Q: The target is a CBS domain-containing protein from Myxococcia, possibly just one domain of it: MTPVLVRHIMSSPVVTFFAEQTLPHAEDVMRFKHHRHLPVIDDDNRLVGLITHRDLLRAQPSTLIGLSESERRARQADVRVDQIMERQIWTVGLETLASVAGCTLLDHKYGCLPVVDDDRRLVGIVTERDYLRFAIKMLQLHDPDGVMPT

The starting nanobody, numbered sequentially along its chain: QVQLVESGGGLVQAGGSLRLSCAVSGRTSSIIDMGWFRQAPGKEREFVATITRSGGYALYADSVKGRFTISRDTAKNMVFLQMNSLKIEDTALYYCAVVTIGAVYRIGSDAGFAYWGQGTQVTVSS

Folding the sequences together gives this model.
Amino acid sequence: MTPVLVRHIMSSPVVTFFAEQTLPHAEDVMRFKHHRHLPVIDDDNRLVGLITHRDLLRAQPSTLIGLSESERRARQADVRVDQIMERQIWTVGLETLASVAGCTLLDHKYGCLPVVDDDRRLVGIVTERDYLRFAIKMLQLHDPDGVMPT
Amino acid sequence: QVQLVESGGGLVQAGGSLRLSCAVSGRTSSIIDMGWFRQAPGKEREFVATITRSGGYALYADSVKGRFTISRDTAKNMVFLQMNSLKIEDTALYYCAVVTIGAVYRIGSDAGFAYWGQGTQVTVSS
């Protein structure tokens, strides 16, 4: 049996950010795209950071409590992604065993692992949701004949 | 298996320069990232620099940016660290290390580096 690799289950293409983009823009992408993790890349598509929803929340000082959403966003418009992003990033490659990547996700706080090639270029992301999708597929293979597809 | 041998360490005055070398042998086709790390007495090992397989992208610790340059010669399976403007706090045992295909590793740290050299001592005097 051929082992399942990260490239077989990962999500691609990936919604990404550049370091110069700002906090309200990152909030919009996370909210509207239902992403909780955004890789940050440079001009050569190399992974330089990762920003999570928790990072966005942590970047909101208590002095913003009580402001309207538009007032808060105006005050945060100068906060750049590179000021708050995580720079020490757990990564996997295309050839990483999916089981190894899955164990790493279970052990870590991020809920995702960026997938990079041999030159640290971002080629995908693997998340807990990707494993849930894979698990559902495997469960459906054992369902009785005639179960309606979803 | 991969073996790494560092060389080029020594005693140097503050403001001086050294060039470290790391010769890599064994199953070198499986190597992707290569890097330099250091450990001062009584301190944890810290990240210094890494370079990608092609040599096209390097990452540096903030404490060495602008002073140190990592490079590699893929044909000779060598990695180098040019250290300029050395400071007393750069005194440490310097290790070469590599990441191999399929690893889980953490960019900017020593986590996931599979093979390590014995280290070469760099001592910076005032």

A: All structures and binding outcomes here are computed predictions rather than measurements.

Q: Is L59R, in the binder's CDR2, harmful or helpful?

A: Very harmful, the prediction says. L59 only grazes the target's R120, and the arginine finds no lasting partner. Binder Y105 gains contact with R120, but T50 loses its hydrogen bond there, R53 loosens against target D118, and G108 loses its bond to target Q88. A positive charge beside R120 may be unwelcome.

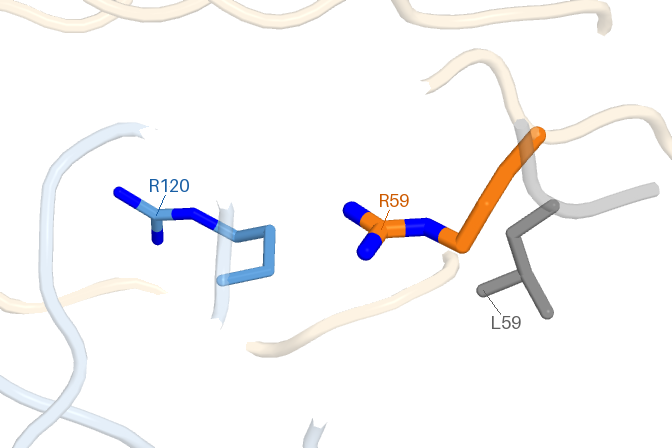
L59R near target R120, with the old side chain gray, the new one orange and target residues blue. In every panel, a dashed line is a polar contact in that particular model; the text follows the consensus of the predictions, so the two can differ.

Q: Would the V104R variant outcompete the running best for the target?

A: No, it is predicted to lose badly. In CDR3, V104 nestles against the target's W90, V92 and helical T104. With arginine, the model cannot place the binder reliably. That largely nonpolar patch probably has no room for a long, charged side chain.

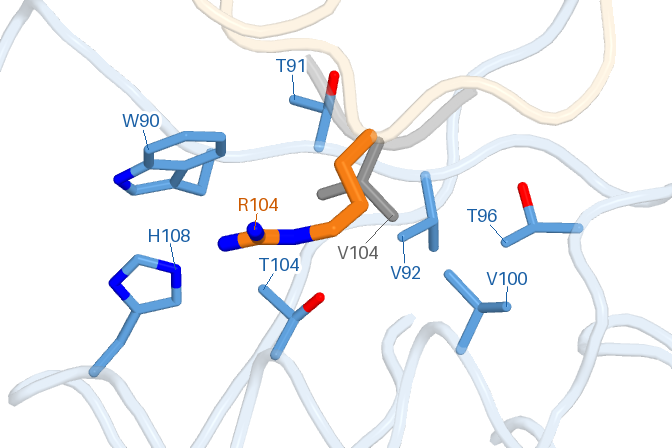
V104R laid onto the earlier design's pose, with target W90, V92, T104 and their neighbours.

Q: Quick question: does G102A make the binder bind the target better?

A: No, predicted binding is far worse. The backbone of G102, in CDR3, hydrogen-bonds to target T96, whereas alanine only brushes E95 and T96. Even a methyl group may crowd this close approach, or the loop may need a bend that glycine adopts most easily.

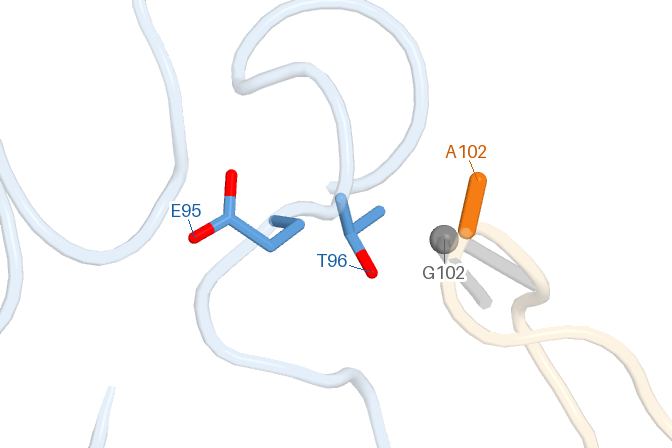
G102A beside target E95 and T96.

Q: What's the verdict on R106H?

A: Unfavourable, with weaker predicted binding. Both residues at this CDR3 position hydrogen-bond to the backbone of target Q88 and lie against Q88, I89 and W90. Binder A103 gains a backbone bond to target T96, while G108 loses its bond to Q88. The contacts explain little, though arginine's reach and flexibility may give a better fit.

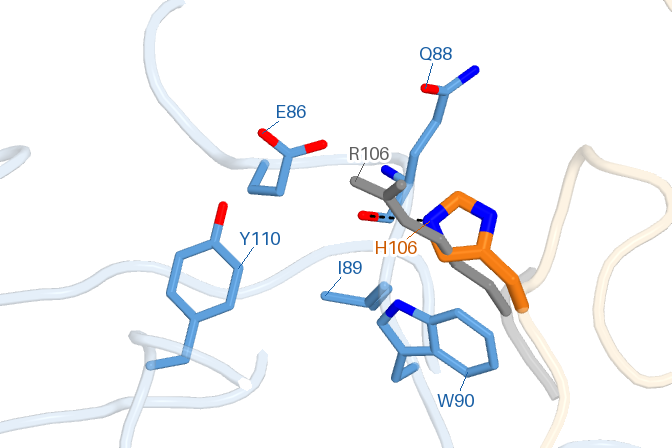
R106H with target Q88, I89, W90 and nearby residues.

Q: Is T50W harmful or helpful?

A: Strongly harmful, in the model. T50, in CDR2, hydrogen-bonds to target R120, and tryptophan merely rests against it. The binder also loses D33's salt bridge to R120, T52's hydrogen bond to target D119 and I101's contact with target E95. The bulky ring seems to disturb a whole polar network.

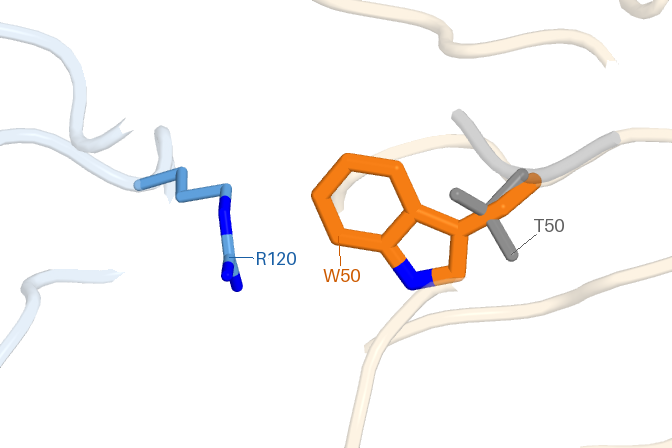
T50W next to target R120.

Q: Would the G108Y variant outcompete the running best?

A: Plausibly not; the predictions look evenly matched. Tyrosine keeps this CDR3 position's backbone bond to target Q88 and adds contact with target R87. Binder I107 also reaches R87, and L59 and Y105 engage R120, but the T50 bond to R120 and I107's contact with target T91 disappear. There seems to be room for a ring, without net benefit, so glycine stays.

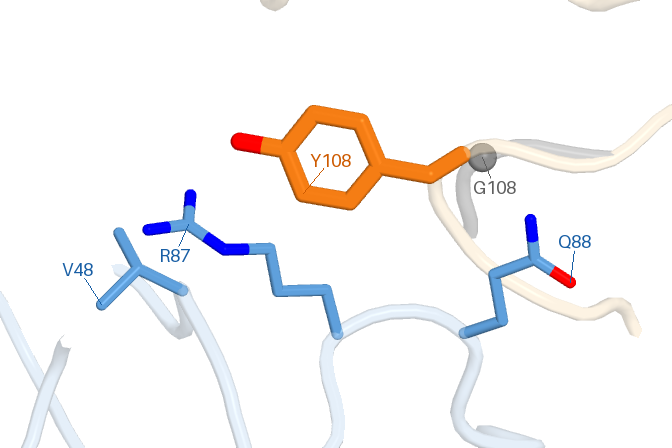
G108Y with target V48, R87 and Q88.

Q: Does I32P make the binder bind better?

A: No, it is expected to bind worse. Isoleucine and proline both sit against target D118, so the contacts do not account for the drop. Proline may constrain CDR1 awkwardly, right beside the D33 that pairs with target R120.

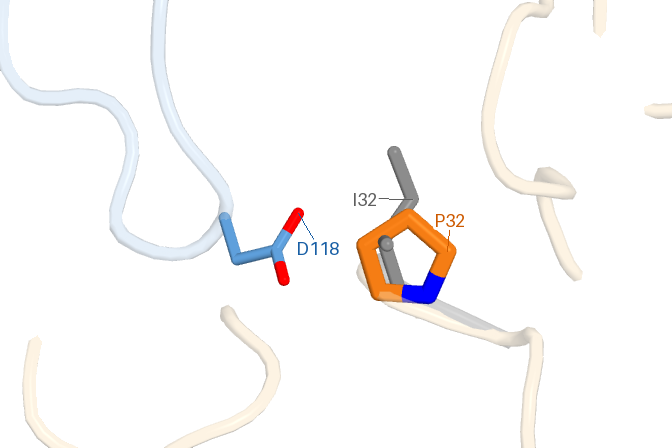
I32P beside target D118.

Q: What's the verdict on I107K?

A: Very unfavourable, as computed. I107, in CDR3, makes a backbone-to-backbone hydrogen bond with target I89 while its side chain lies against T91 and R120. The lysine variant has no dependable binding arrangement. Lysine could in principle make the same backbone bond, so the likely trouble is trading branched, nonpolar packing for a positive charge near R120.

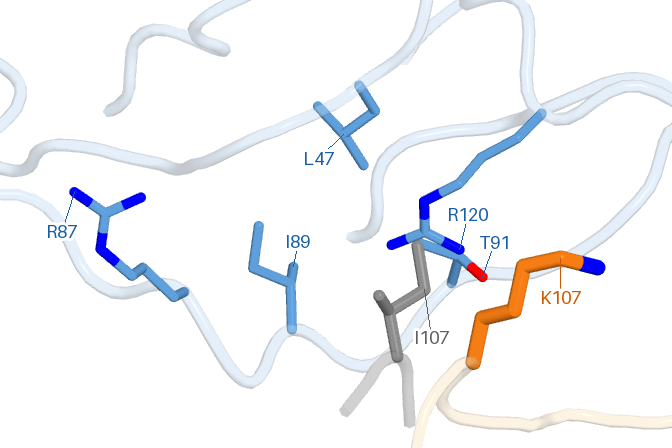
I107K among target I89, T91, R120 and neighbouring residues.

Q: Are G56E and Y105L, made together, harmful or helpful?

A: Helpful, according to the prediction, and this variant becomes the running best. In CDR2, position 56 only skims target R46 as either glycine or glutamate. In CDR3, leucine keeps the backbone pairing with target T91 but drops tyrosine's additional bond to it. Binder T50 loses its bond to R120, and R106 its contact with I89. These changes do not explain the gain, and this variant alone cannot assign it to either edit.

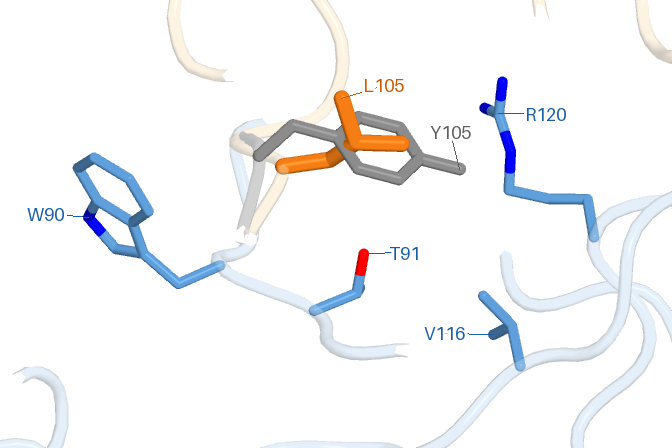
Y105L, one of the paired edits, with target W90, T91, V116 and R120.

Q: Would the L105Y variant outcompete the running best?

A: Probably not; they are predicted to be about level. Tyrosine restores the additional bond to target T91, and binder R106 touches target I89 again. This variant is the starting design with only G56E, so the previous gain appears to come from the glutamate. Its charge might complement target R46 at a distance, though no salt bridge appears. E56 and L105 carry forward.

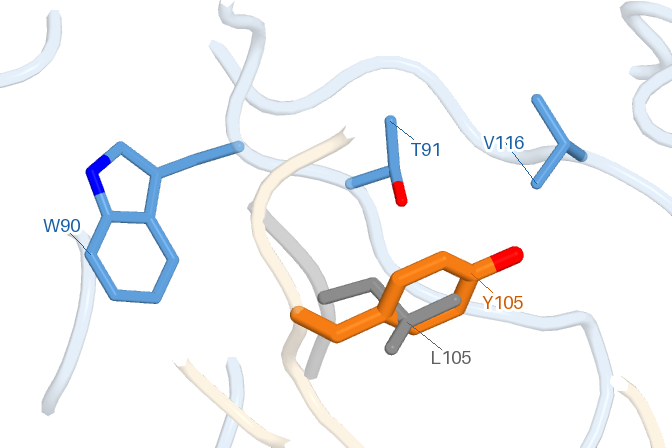
L105Y with target W90, T91 and V116.

Q: Does L105V make the binder bind better?

A: Yes, predicted binding goes up, and V105 joins E56 in the running best. Valine keeps the backbone pairing with target T91 and regains the additional bond. Tyrosine makes that bond too without any benefit, so it cannot be the whole reason. Valine branches close to the backbone and favours an extended shape, which may suit pairing with the target's strand.

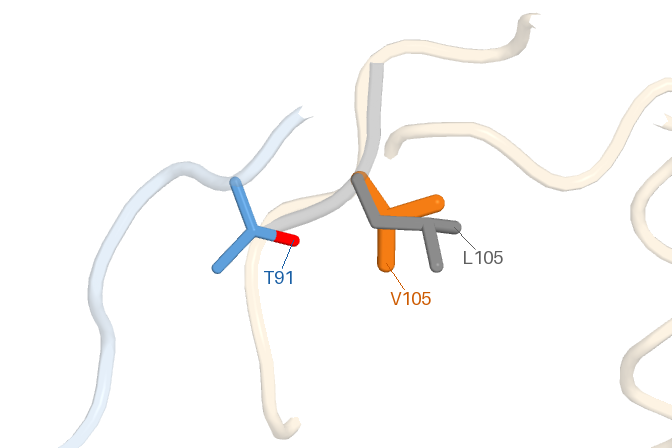
L105V against target T91.

Q: What's the verdict on T52I?

A: Unfavourable: modelled binding weakens. T52, in CDR2, both touches and hydrogen-bonds to target D119. Isoleucine keeps the touch but has no hydroxyl to offer, and binder S54 loses its backbone bond to D119 as well. Closer contact between binder I32 and target D118 does not compensate. The aspartate seems to need polar partners.

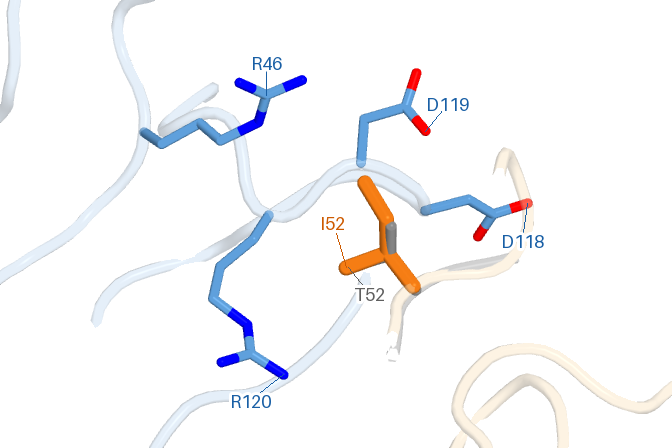
T52I with target R46, D118, D119 and R120.

Q: Is R106A harmful or helpful?

A: Predicted to be very harmful. Arginine hydrogen-bonds to the backbone of target Q88 and lies along Q88 and W90, while alanine retains only the W90 contact. Binder E56 also ends up near the like-charged target D119. Together with the histidine result, this suggests the position needs both length and a hydrogen-bond donor.

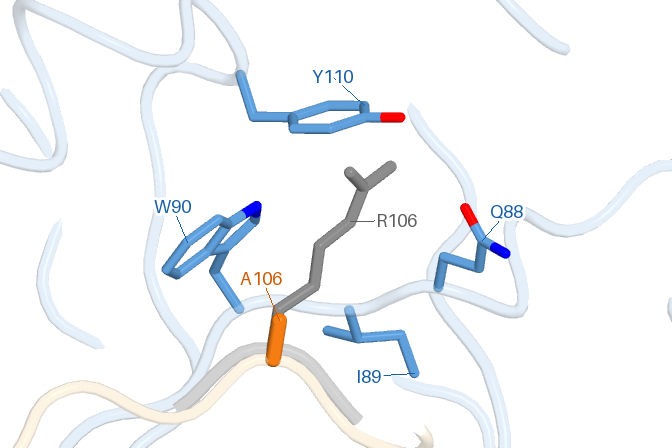
R106A with target Q88, I89, W90 and Y110.

Q: Would the A111F variant outcompete the running best?

A: No, it is expected to lose by a wide margin. A111, in CDR3, rests against target W90, and with phenylalanine the model finds no convincing placement for the binder. Aromatic rings can stack well, but this gap probably fits only something small.

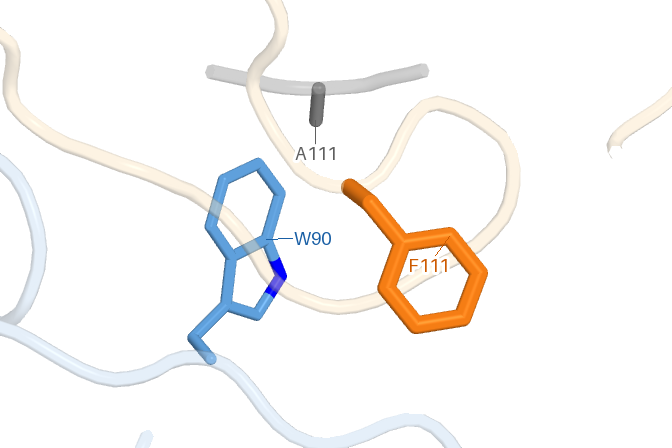
A111F laid onto the earlier design's pose, beside target W90.

Q: Does R106P make the binder bind better?

A: No, computed binding is much worse, and the complex no longer settles into a trustworthy arrangement. Proline cannot reproduce arginine's bond to target Q88 or its long contact surface against Q88 and W90. Its ring may also distort the backbone between binder V105 and I107, which both pair with the target's strand.

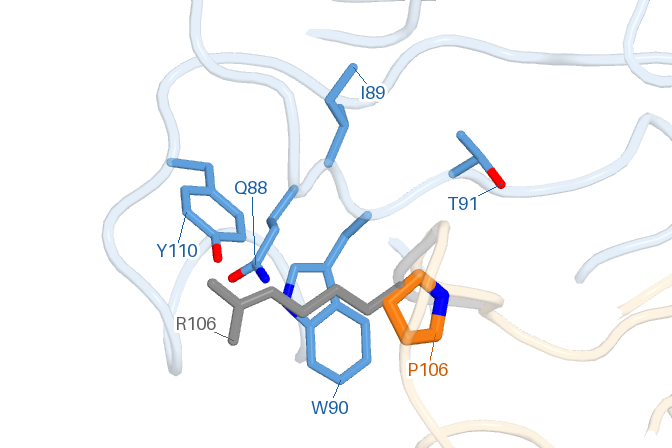
R106P with target Q88, I89, W90, T91 and Y110.

Q: What's the verdict on I32R together with E56G?

A: Unfavourable, with binding predicted to weaken. I32 is by now only marginally in contact with target D118, and arginine does no better, forming no salt bridge. Position 56 stays at the fringe of target R46, while binder S54 loses its backbone bond to D119. Undoing the apparently useful G56E may contribute, but the effect of I32R cannot be separated out.

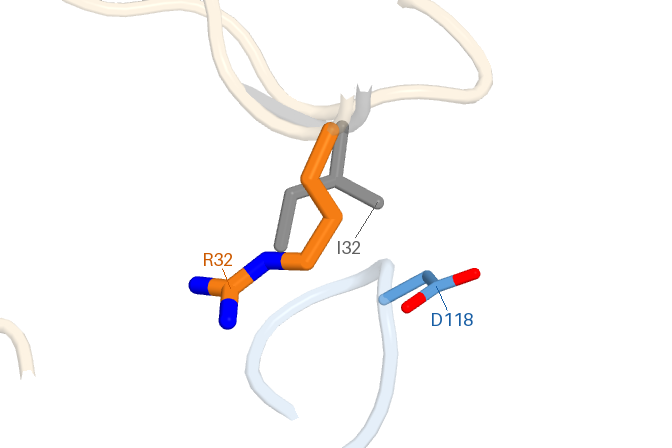
I32R, one of the paired edits, near target D118.

Q: Is R53K harmful or helpful?

A: Neither, going by the prediction. At this CDR2 position, lysine lies against target D118 and forms a salt bridge with it, just as arginine does. A long, positive side chain seems sufficient. The running best keeps R53.

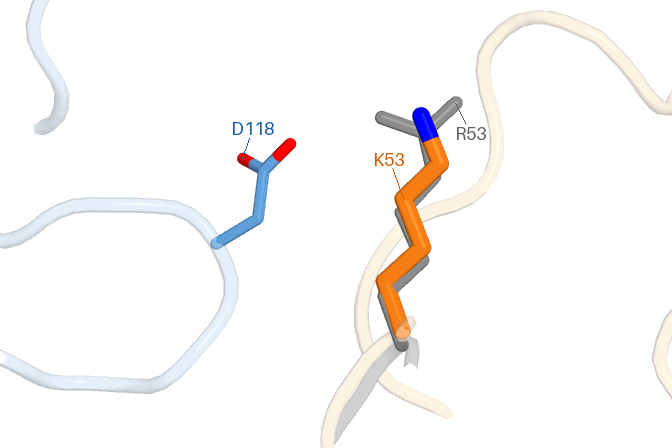
R53K facing target D118.

Q: Would a variant with I101P and V105Y outcompete the running best?

A: No, it is predicted to fall far behind. I101, in CDR3, leans on target E95, and proline holds no consistent contact. Tyrosine keeps the bonds to target T91 and adds contact with R120, while binder I107 gains contact with I89. Earlier comparisons put valine ahead of tyrosine, so that edit probably costs something. Proline may also misshape the loop beside binder G102, but the shares of the loss are unknown.

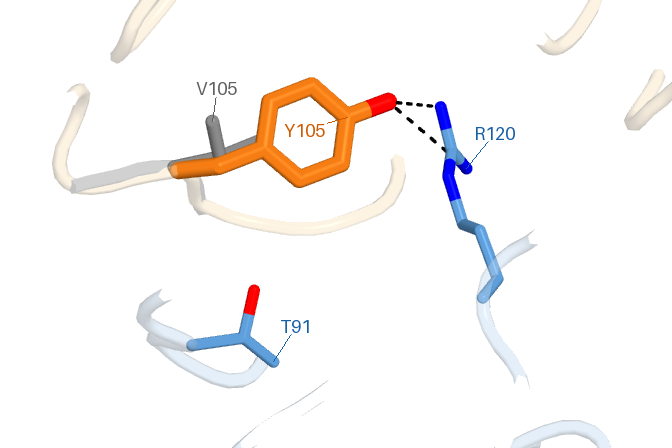
V105Y, one of the paired edits, with target T91 and R120.

Q: Which design comes out best overall?

A: The one carrying G56E and Y105V. It is predicted to bind better than the start, with a confidently modelled interface. Its sequence is: QVQLVESGGGLVQAGGSLRLSCAVSGRTSSIIDMGWFRQAPGKEREFVATITRSGEYALYADSVKGRFTISRDTAKNMVFLQMNSLKIEDTALYYCAVVTIGAVVRIGSDAGFAYWGQGTQVTVSS

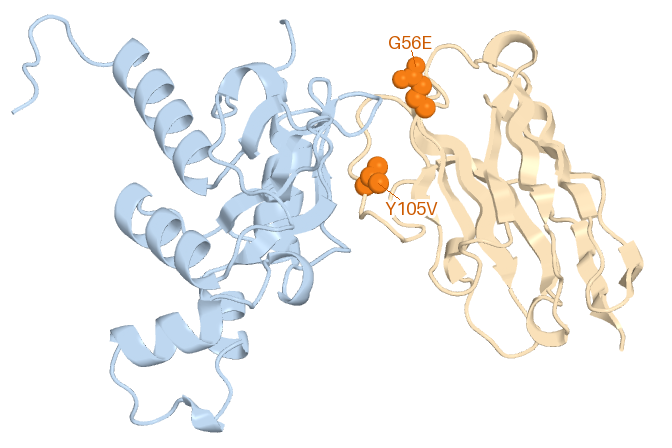
The final complex, with the target pale blue, the binder pale orange and the side chains that differ from the start as orange spheres.

Q: What does this target want from a binder?

A: The predictions favour a CDR3 that runs along the target's strand, with the backbones of binder V105 and I107 pairing with target T91 and I89. Valine does better at 105 than leucine or tyrosine. Around that pairing, they favour nonpolar, branched side chains at 104 and 107, a small residue at 111 against target W90, and a long hydrogen-bond donor at 106, with arginine the best tried. Glycine at 102 keeps the bond to target T96, and isoleucine at 101 supplies contact with E95.

Against the target's loop from D118 to R120, they favour polar complements. Binder D33 pairs with R120, arginine or lysine at 53 pairs with D118, and the small hydroxyl residues T52 and S54 bond to D119. Binder Y57 lies against target R46 and R120, and glutamate at 56 appears useful despite having almost no direct contact.

The predictions argue against positive charge at binder positions 59, 104 and 107, bulky rings at 50 and 111, and proline at 32, 106 and possibly 101. Extra contacts alone are no guarantee of better predicted binding, as the tyrosine at 108 shows.